Side-chain requirements for a minibinder against a DUF3168 domain-containing protein

The site on this target, a DUF3168 domain-containing protein from Gammaproteobacteria, places aromatic and aliphatic side chains next to loops rich in charge. A binder must cover the nonpolar surface without stranding the neighboring polar groups away from water. The design here is a helical minibinder of 81 residues. All structures and effects on binding come from computation, not experiment.

Target sequence: MNIGKGLIAWLEAELKLDAFWLERPEGVKRCCVYRCISPGTISGNLKSPGIKADTYSITVYHDDPDKGHAAAEIIRTKLNDFTGDLGGYPVQQIQPTGGFDQILNAEAGIKVYQFNRDLLINH

Starting binder sequence: GIEELLRILREKDEAKRVAQSDTILAILREAIQRKREGRISKRDREMLKEVRYLIAKRAQAFSDEVQNQLAVLLFMLFHMN

Predicted structure:
Amino acid sequence: MNIGKGLIAWLEAELKLDAFWLERPEGVKRCCVYRCISPGTISGNLKSPGIKADTYSITVYHDDPDKGHAAAEIIRTKLNDFTGDLGGYPVQQIQPTGGFDQILNAEAGIKVYQFNRDLLINH
Amino acid sequence: GIEELLRILREKDEAKRVAQSDTILAILREAIQRKREGRISKRDREMLKEVRYLIAKRAQAFSDEVQNQLAVLLFMLFHMN
């Protein structure tokens, strides 16, 4: 089962932003981008065999910094200690593990702001 | 060809797209070879922009192994000269 489908469905429904894998397409000023940055299985702190512990990096891109920040905070707050059905896919637990906010001078002088939130997803 | 790749990726039926995983990968490898040989036309480049977009939207339907190969092939096609 591919938990990434659940994450995409959740992101698009909750943020009302298109979700893209790996990188933002040229010319898109408002979206989220996701990638798995630490695919893995049980860490030394987990007891249940067969639980996948993947870290996903999610970046919200927005030309309005207040709206971009708000969207990123929806990710952090709604998925903090989340257990249940993520966009149709069951997860054991989600924990925010980090992130950053950054101002980017986009190409052609258009400012696009970047808000990153990393999630550990046990599923 | 690239036109066939675009037709496959435009297919709205997810199962049909996934069933064509090997074909998608093979065409991407051919496109990389065409690029190395300098045989990528302006029309091909335009179609490849849409190919990139559709893969970015639809990649999660493919198996983990196919996704890993897609990531490598996309990097070779769009980020290597």

Mutated positions always belong to the binder. Each variant is made from the best design so far and compared with it.

1. The mutation is A to L at position 56, in helix 3. The starting design has no reliable pose, so A56 has no assignable contacts. Predicted binding after the mutation is far better, and L56 is carried forward. It lies against target F20, E23 and P25, and its backbone hydrogen-bonds to that of target W21. The larger nonpolar side chain probably supplies an anchor that a methyl group cannot.

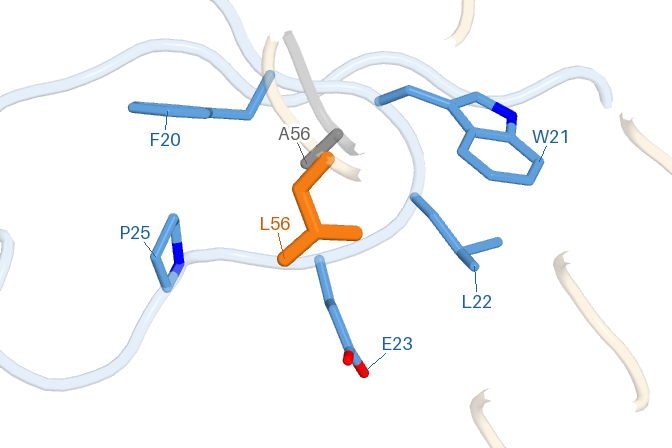
A to L at position 56 beside target F20, W21, L22, E23 and P25, with the old side chain gray, the new one orange and target residues blue. Only one of the repeated predictions is pictured each time, with dashes for its possible hydrogen bonds; the description keeps to bonds found in a majority of the models.

2. The mutation is K to E at position 49, in helix 3, where K49 only grazes target E26. Applied to the best design so far, it disfavors predicted binding and is dropped. E49 puts a negative charge near E26, and repulsion is the likely cost. Binder I55 gains contact with target W21, while binder R52 stops packing against target E23.

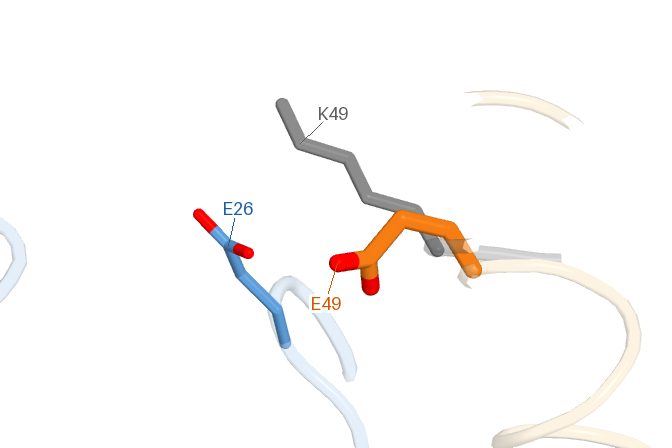
K to E at position 49, shown with target E26.

3. The mutation is Y to L at position 53, in helix 3, where the tyrosine rests on target F20 and P25. It is expected to impair binding, so Y53 stays. L53 touches the same two residues, but a flat aromatic ring may cover the phenylalanine and proline rings better than a branched chain does.

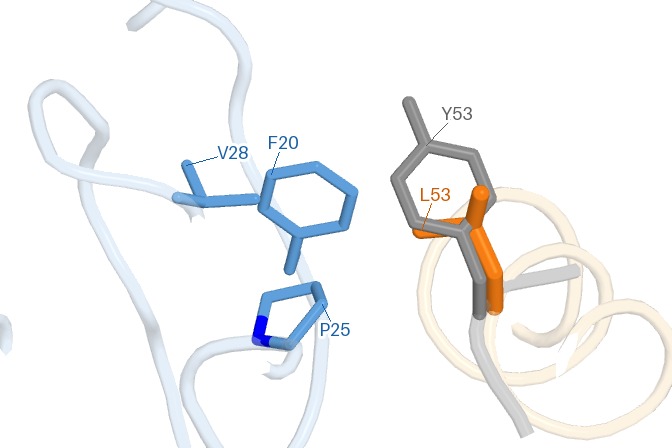
Y to L at position 53, shown with target F20, P25 and V28.

4. Two mutations are made in helix 3: K to V at position 49 and R to Q at position 52. K49 skims target E26, and R52 packs against target E23 and forms a salt bridge with it. Modelled binding improves, and both are carried forward. V49 still makes only slight contact with E26, while Q52 hydrogen-bonds to the E26 backbone. Binder A71 gains contact with target L22, and binder H79 with E23. These gains may outweigh the lost salt bridge, but neither mutation can be credited alone.

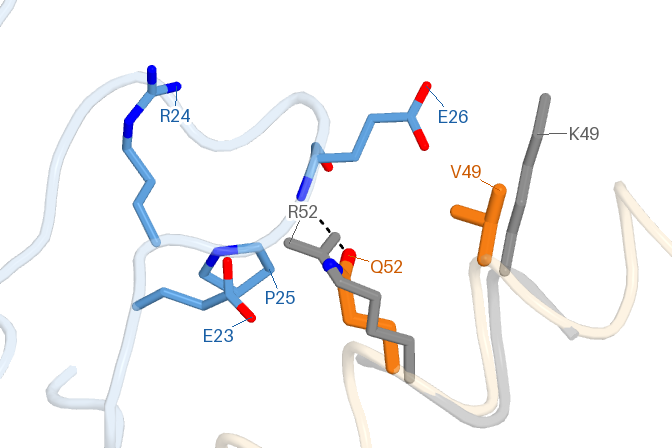
K to V at position 49 and R to Q at position 52, shown with target E23, R24, P25 and E26.

5. The mutations are A to F at position 59 and Q to E at position 60, both in helix 3. A59 sits against target W21; Q60 contacts target G4, K5 and I8 and makes a backbone hydrogen bond to target N2. The computed verdict is greatly reduced binding, and the pair is discarded. No reliable pose remains. F59 may crowd W21, or the charge of E60 may be poorly accommodated; the effects cannot be separated.

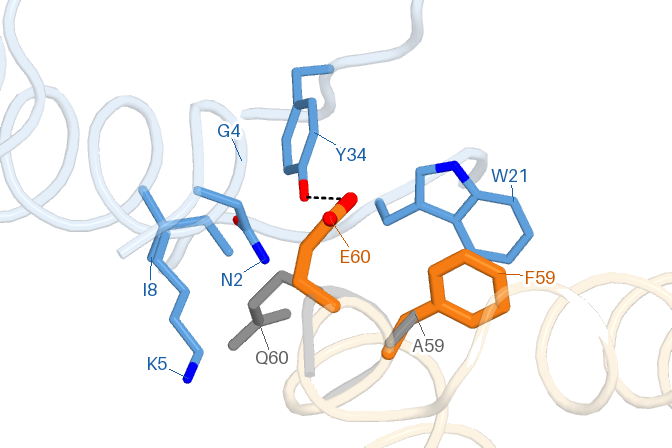
A to F at position 59 and Q to E at position 60, shown with target N2, G4, K5, I8, W21 and Y34.

6. The mutations are A to I at position 59 and A to L at position 71, in helix 4. Both alanines touch target W21, and A71 also touches target L22. The pair sharply lowers predicted affinity and is not kept. The binder has no dependable placement, which suggests that at least one of these positions lacks room for a larger side chain.

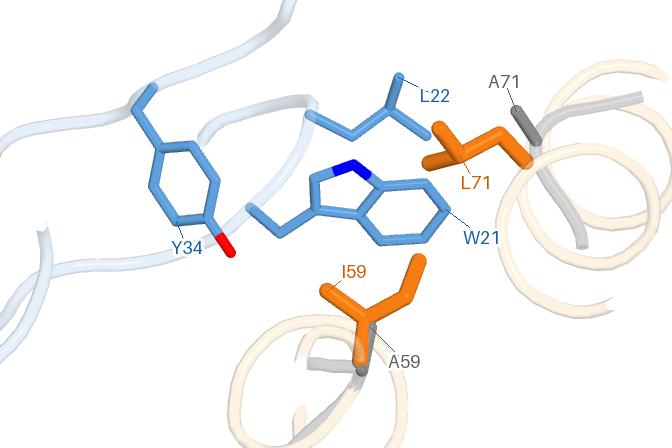
A to I at position 59 and A to L at position 71, laid onto the earlier design's pose with target W21, L22 and Y34.

7. The mutations are V to I at position 49 and Y to N at position 53. V49 brushes target E26, and Y53 covers target F20 and P25. Predicted binding is far worse than that of the best design so far, which is retained. I49 has no stable target contact, N53 only grazes P25, and binder Q52 loses its hydrogen bond to E26. Uncovering F20 is a plausible cause, though the mutations are not separated.

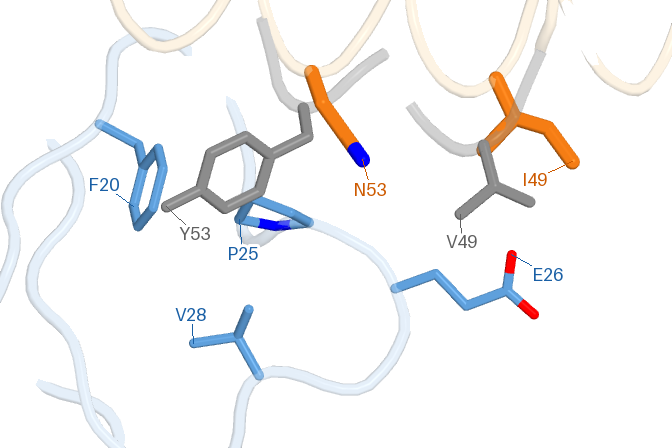
V to I at position 49 and Y to N at position 53, shown with target F20, P25, E26 and V28.

8. The mutation is L to F at position 56. In the best design so far, L56 contacts target F20, W21, L22, E23 and P25, with a backbone hydrogen bond to W21. The change strongly disfavors modelled binding, and L56 stays. F56 keeps all these contacts, so they do not explain the loss. The rigid, wider ring may simply fit the space less well.

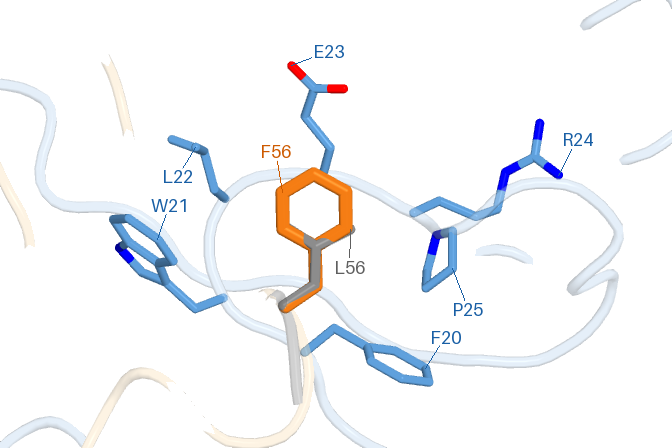
L to F at position 56, shown with target F20 through P25.

9. The mutations are L to R at position 56 and L to R at position 70, in helix 4. L56 nestles among target F20 to E23 and P25, and L70 lies against target W21. Together they are expected to impair binding severely, and both are dropped. No reliable pose is found. Placing long, charged side chains on largely nonpolar surface is probably costly, although the share of each is unknown.

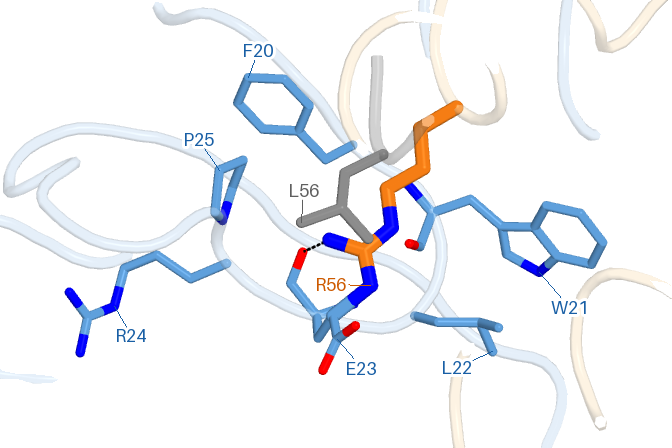
L to R at position 56, shown with target F20 through P25.

10. The mutation is A to M at position 71, where the alanine meets target W21 and L22. Computed binding deteriorates, so A71 remains. M71 reaches the same residues and no others. Its extra bulk may hinder the close approach of helix 4, a reading consistent with variant 6.

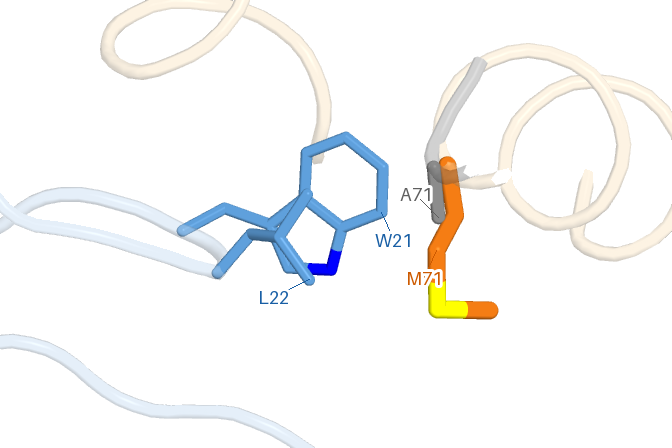
A to M at position 71, shown with target W21 and L22.

11. The mutation is L to K at position 56, replacing the leucine that touches target F20 to E23 and P25. The predicted verdict is much reduced binding, and the mutation is rejected. K56 keeps the backbone hydrogen bond to W21 and forms a salt bridge with E23, but its packing shrinks to E23 alone. Binder I55 gains contact with W21, while binder Q52 loses its bond to target E26 and binder H79 its packing on E23. The ion pair apparently cannot replace the nonpolar fit of leucine.

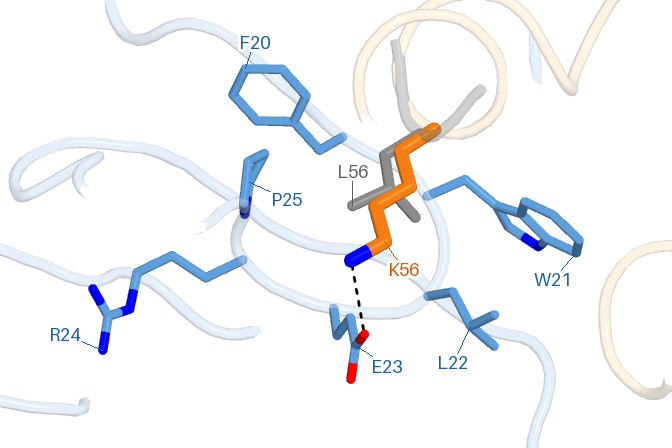
L to K at position 56, shown with target F20 through P25.

12. The mutation is V to L at position 49, where the valine lightly touches target E26. It leaves predicted affinity essentially unchanged, and V49 is kept. L49 packs more fully against E26, but nonpolar contact with a charged loop residue probably offers little.

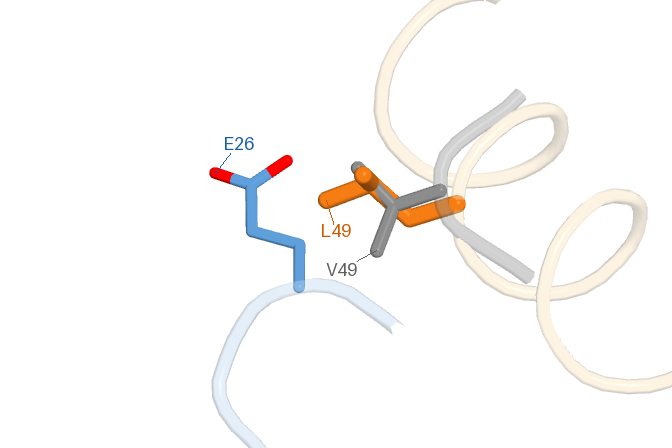
V to L at position 49, shown with target E26.

13. The mutation is Q to I at position 60. Q60 lies against target G4, K5 and I8, with a backbone hydrogen bond to target N2. Modelled binding is on par with that of the best design so far, which stands. I60 preserves these contacts and adds packing on N2, while binder K57 loses a hydrogen bond to the backbone of target A19. The glutamine amide therefore seems dispensable.

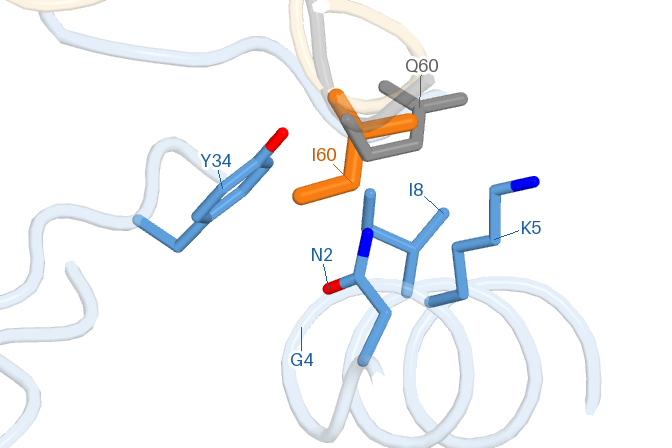
Q to I at position 60, shown with target N2, G4, K5, I8 and Y34.

14. The mutations are Y to I at position 53 and Q to M at position 67, in helix 4. Y53 rests on target F20 and P25, and Q67 on target W21. The pair strongly disfavors predicted binding and is set aside. M67 still touches W21, but I53 reaches only P25, and binder Q52 loses its bond to target E26. The lost F20 contact echoes variant 7, though M67 may also contribute.

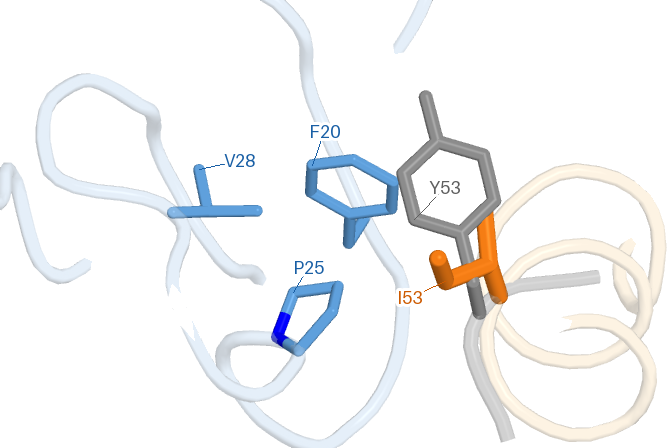
Y to I at position 53, shown with target F20, P25 and V28.

15. The mutation is Q to G at position 60, removing the side chain that contacts target G4, K5 and I8. It is expected to impair binding greatly, and Q60 is retained. G60 makes only glancing contact with target N2, G4, K5 and Y34. The hydrogen bonds to N2 and from binder Q52 to target E26 disappear, although binder E14 gains contact with K5. Glycine probably both leaves a gap and loosens helix 3.

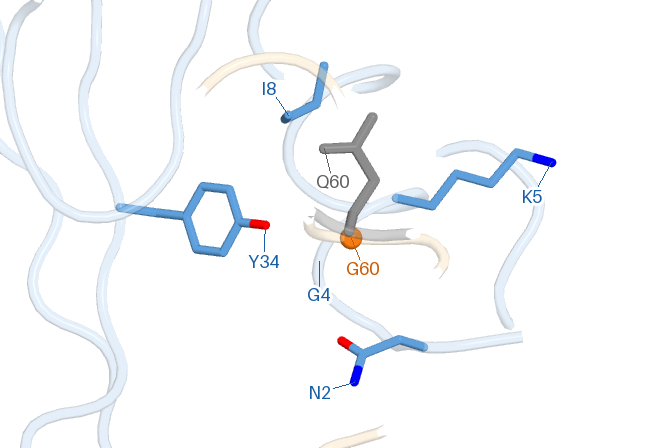
Q to G at position 60, shown with target N2, G4, K5, I8 and Y34.

16. The mutation is Y to M at position 53, where the ring spans target F20 and P25. Computed binding weakens, so the tyrosine stays. M53 contacts P25 but not F20. Together with variant 3, this suggests that nonpolar character alone is insufficient and that the ring's shape matters.

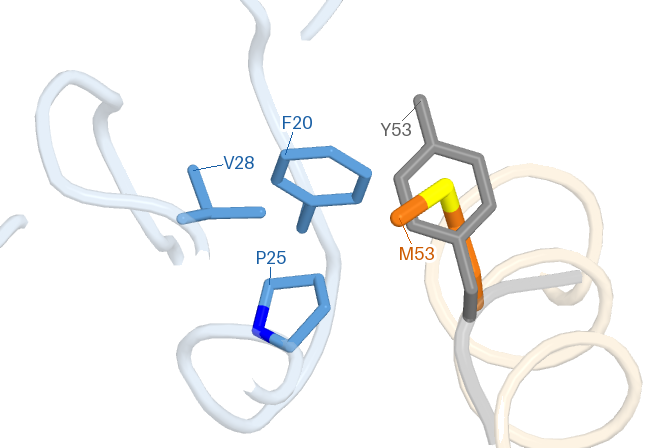
Y to M at position 53, shown with target F20, P25 and V28.

17. The mutation is H to R at position 79, in helix 4. H79 both packs against target E23 and hydrogen-bonds to it. The predicted verdict is reduced binding, and H79 is kept. R79 forms a salt bridge with E23 but loses the packing. A flexible ion pair may be worth less here than the close fit of the histidine ring.

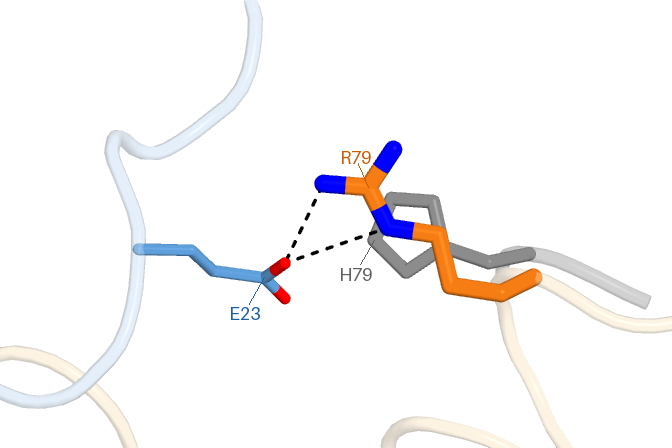
H to R at position 79, shown with target E23.

18. The mutation is Q to A at position 60, where Q60 touches target G4, K5 and I8 and bonds through the backbone to target N2. It raises predicted affinity and is carried forward. A60 keeps the N2 bond and the G4 and K5 contacts but no longer reaches I8, and binder K57 loses its bond to target A19. The contacts do not explain the gain. Alanine may favor the helix and pack at little cost, whereas glycine offers no side chain and the extra bulk of glutamine or isoleucine brings no net benefit.

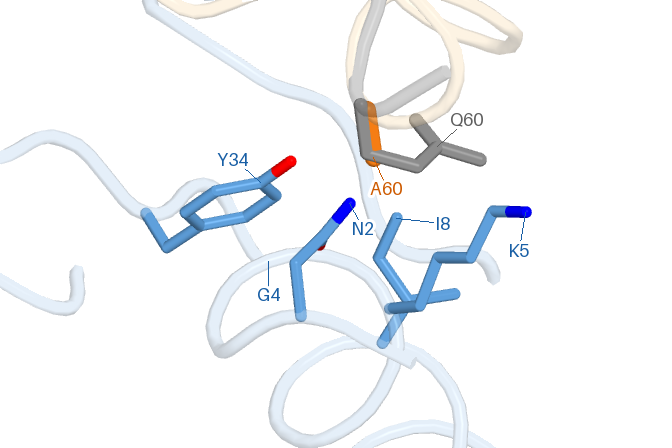
Q to A at position 60, shown with target N2, G4, K5, I8 and Y34.

The best design overall is variant 18, which carries V49, Q52, L56 and A60. Its modelled interface is confident, and its predicted binding is far better than that of the starting design.

Final binder sequence: GIEELLRILREKDEAKRVAQSDTILAILREAIQRKREGRISKRDREMLVEVQYLILKRAAAFSDEVQNQLAVLLFMLFHMN

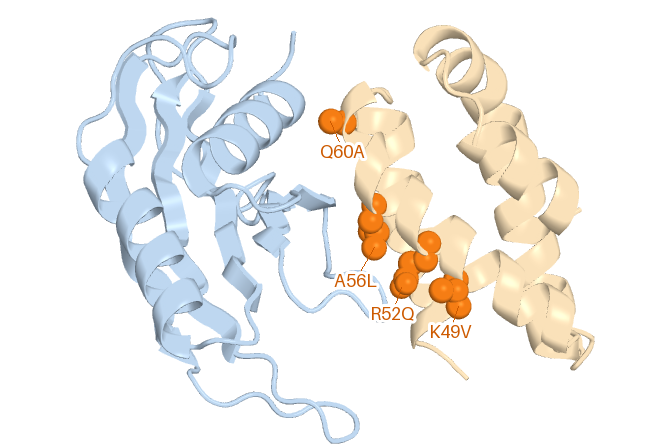
The whole final complex, with the target pale blue, the binder pale orange and side chains that differ from the start as orange spheres.

The predictions favor an interface centered on target F20 to P25, anchored by leucine at binder position 56; smaller, aromatic and positively charged alternatives all fare much worse. Position 53 favors tyrosine, which covers target F20, P25 and V28 in the final model, with binder K57 also on F20. Target W21 is surrounded by binder A59, Q67, L70 and A71. Position 71 favors a small side chain, and position 59 may too, although it is changed only in pairs. Position 60 favors alanine against target G4 and K5.

Around this core, binder Q52 bonds to the backbone of target E26, binder H79 engages target E23, and binder E14 forms a salt bridge with target K5. Position 49 accepts valine or leucine. The predictions argue against a negative charge beside target E26, glycine at position 60, added bulk around target W21, and trading close packing for a salt bridge to target E23.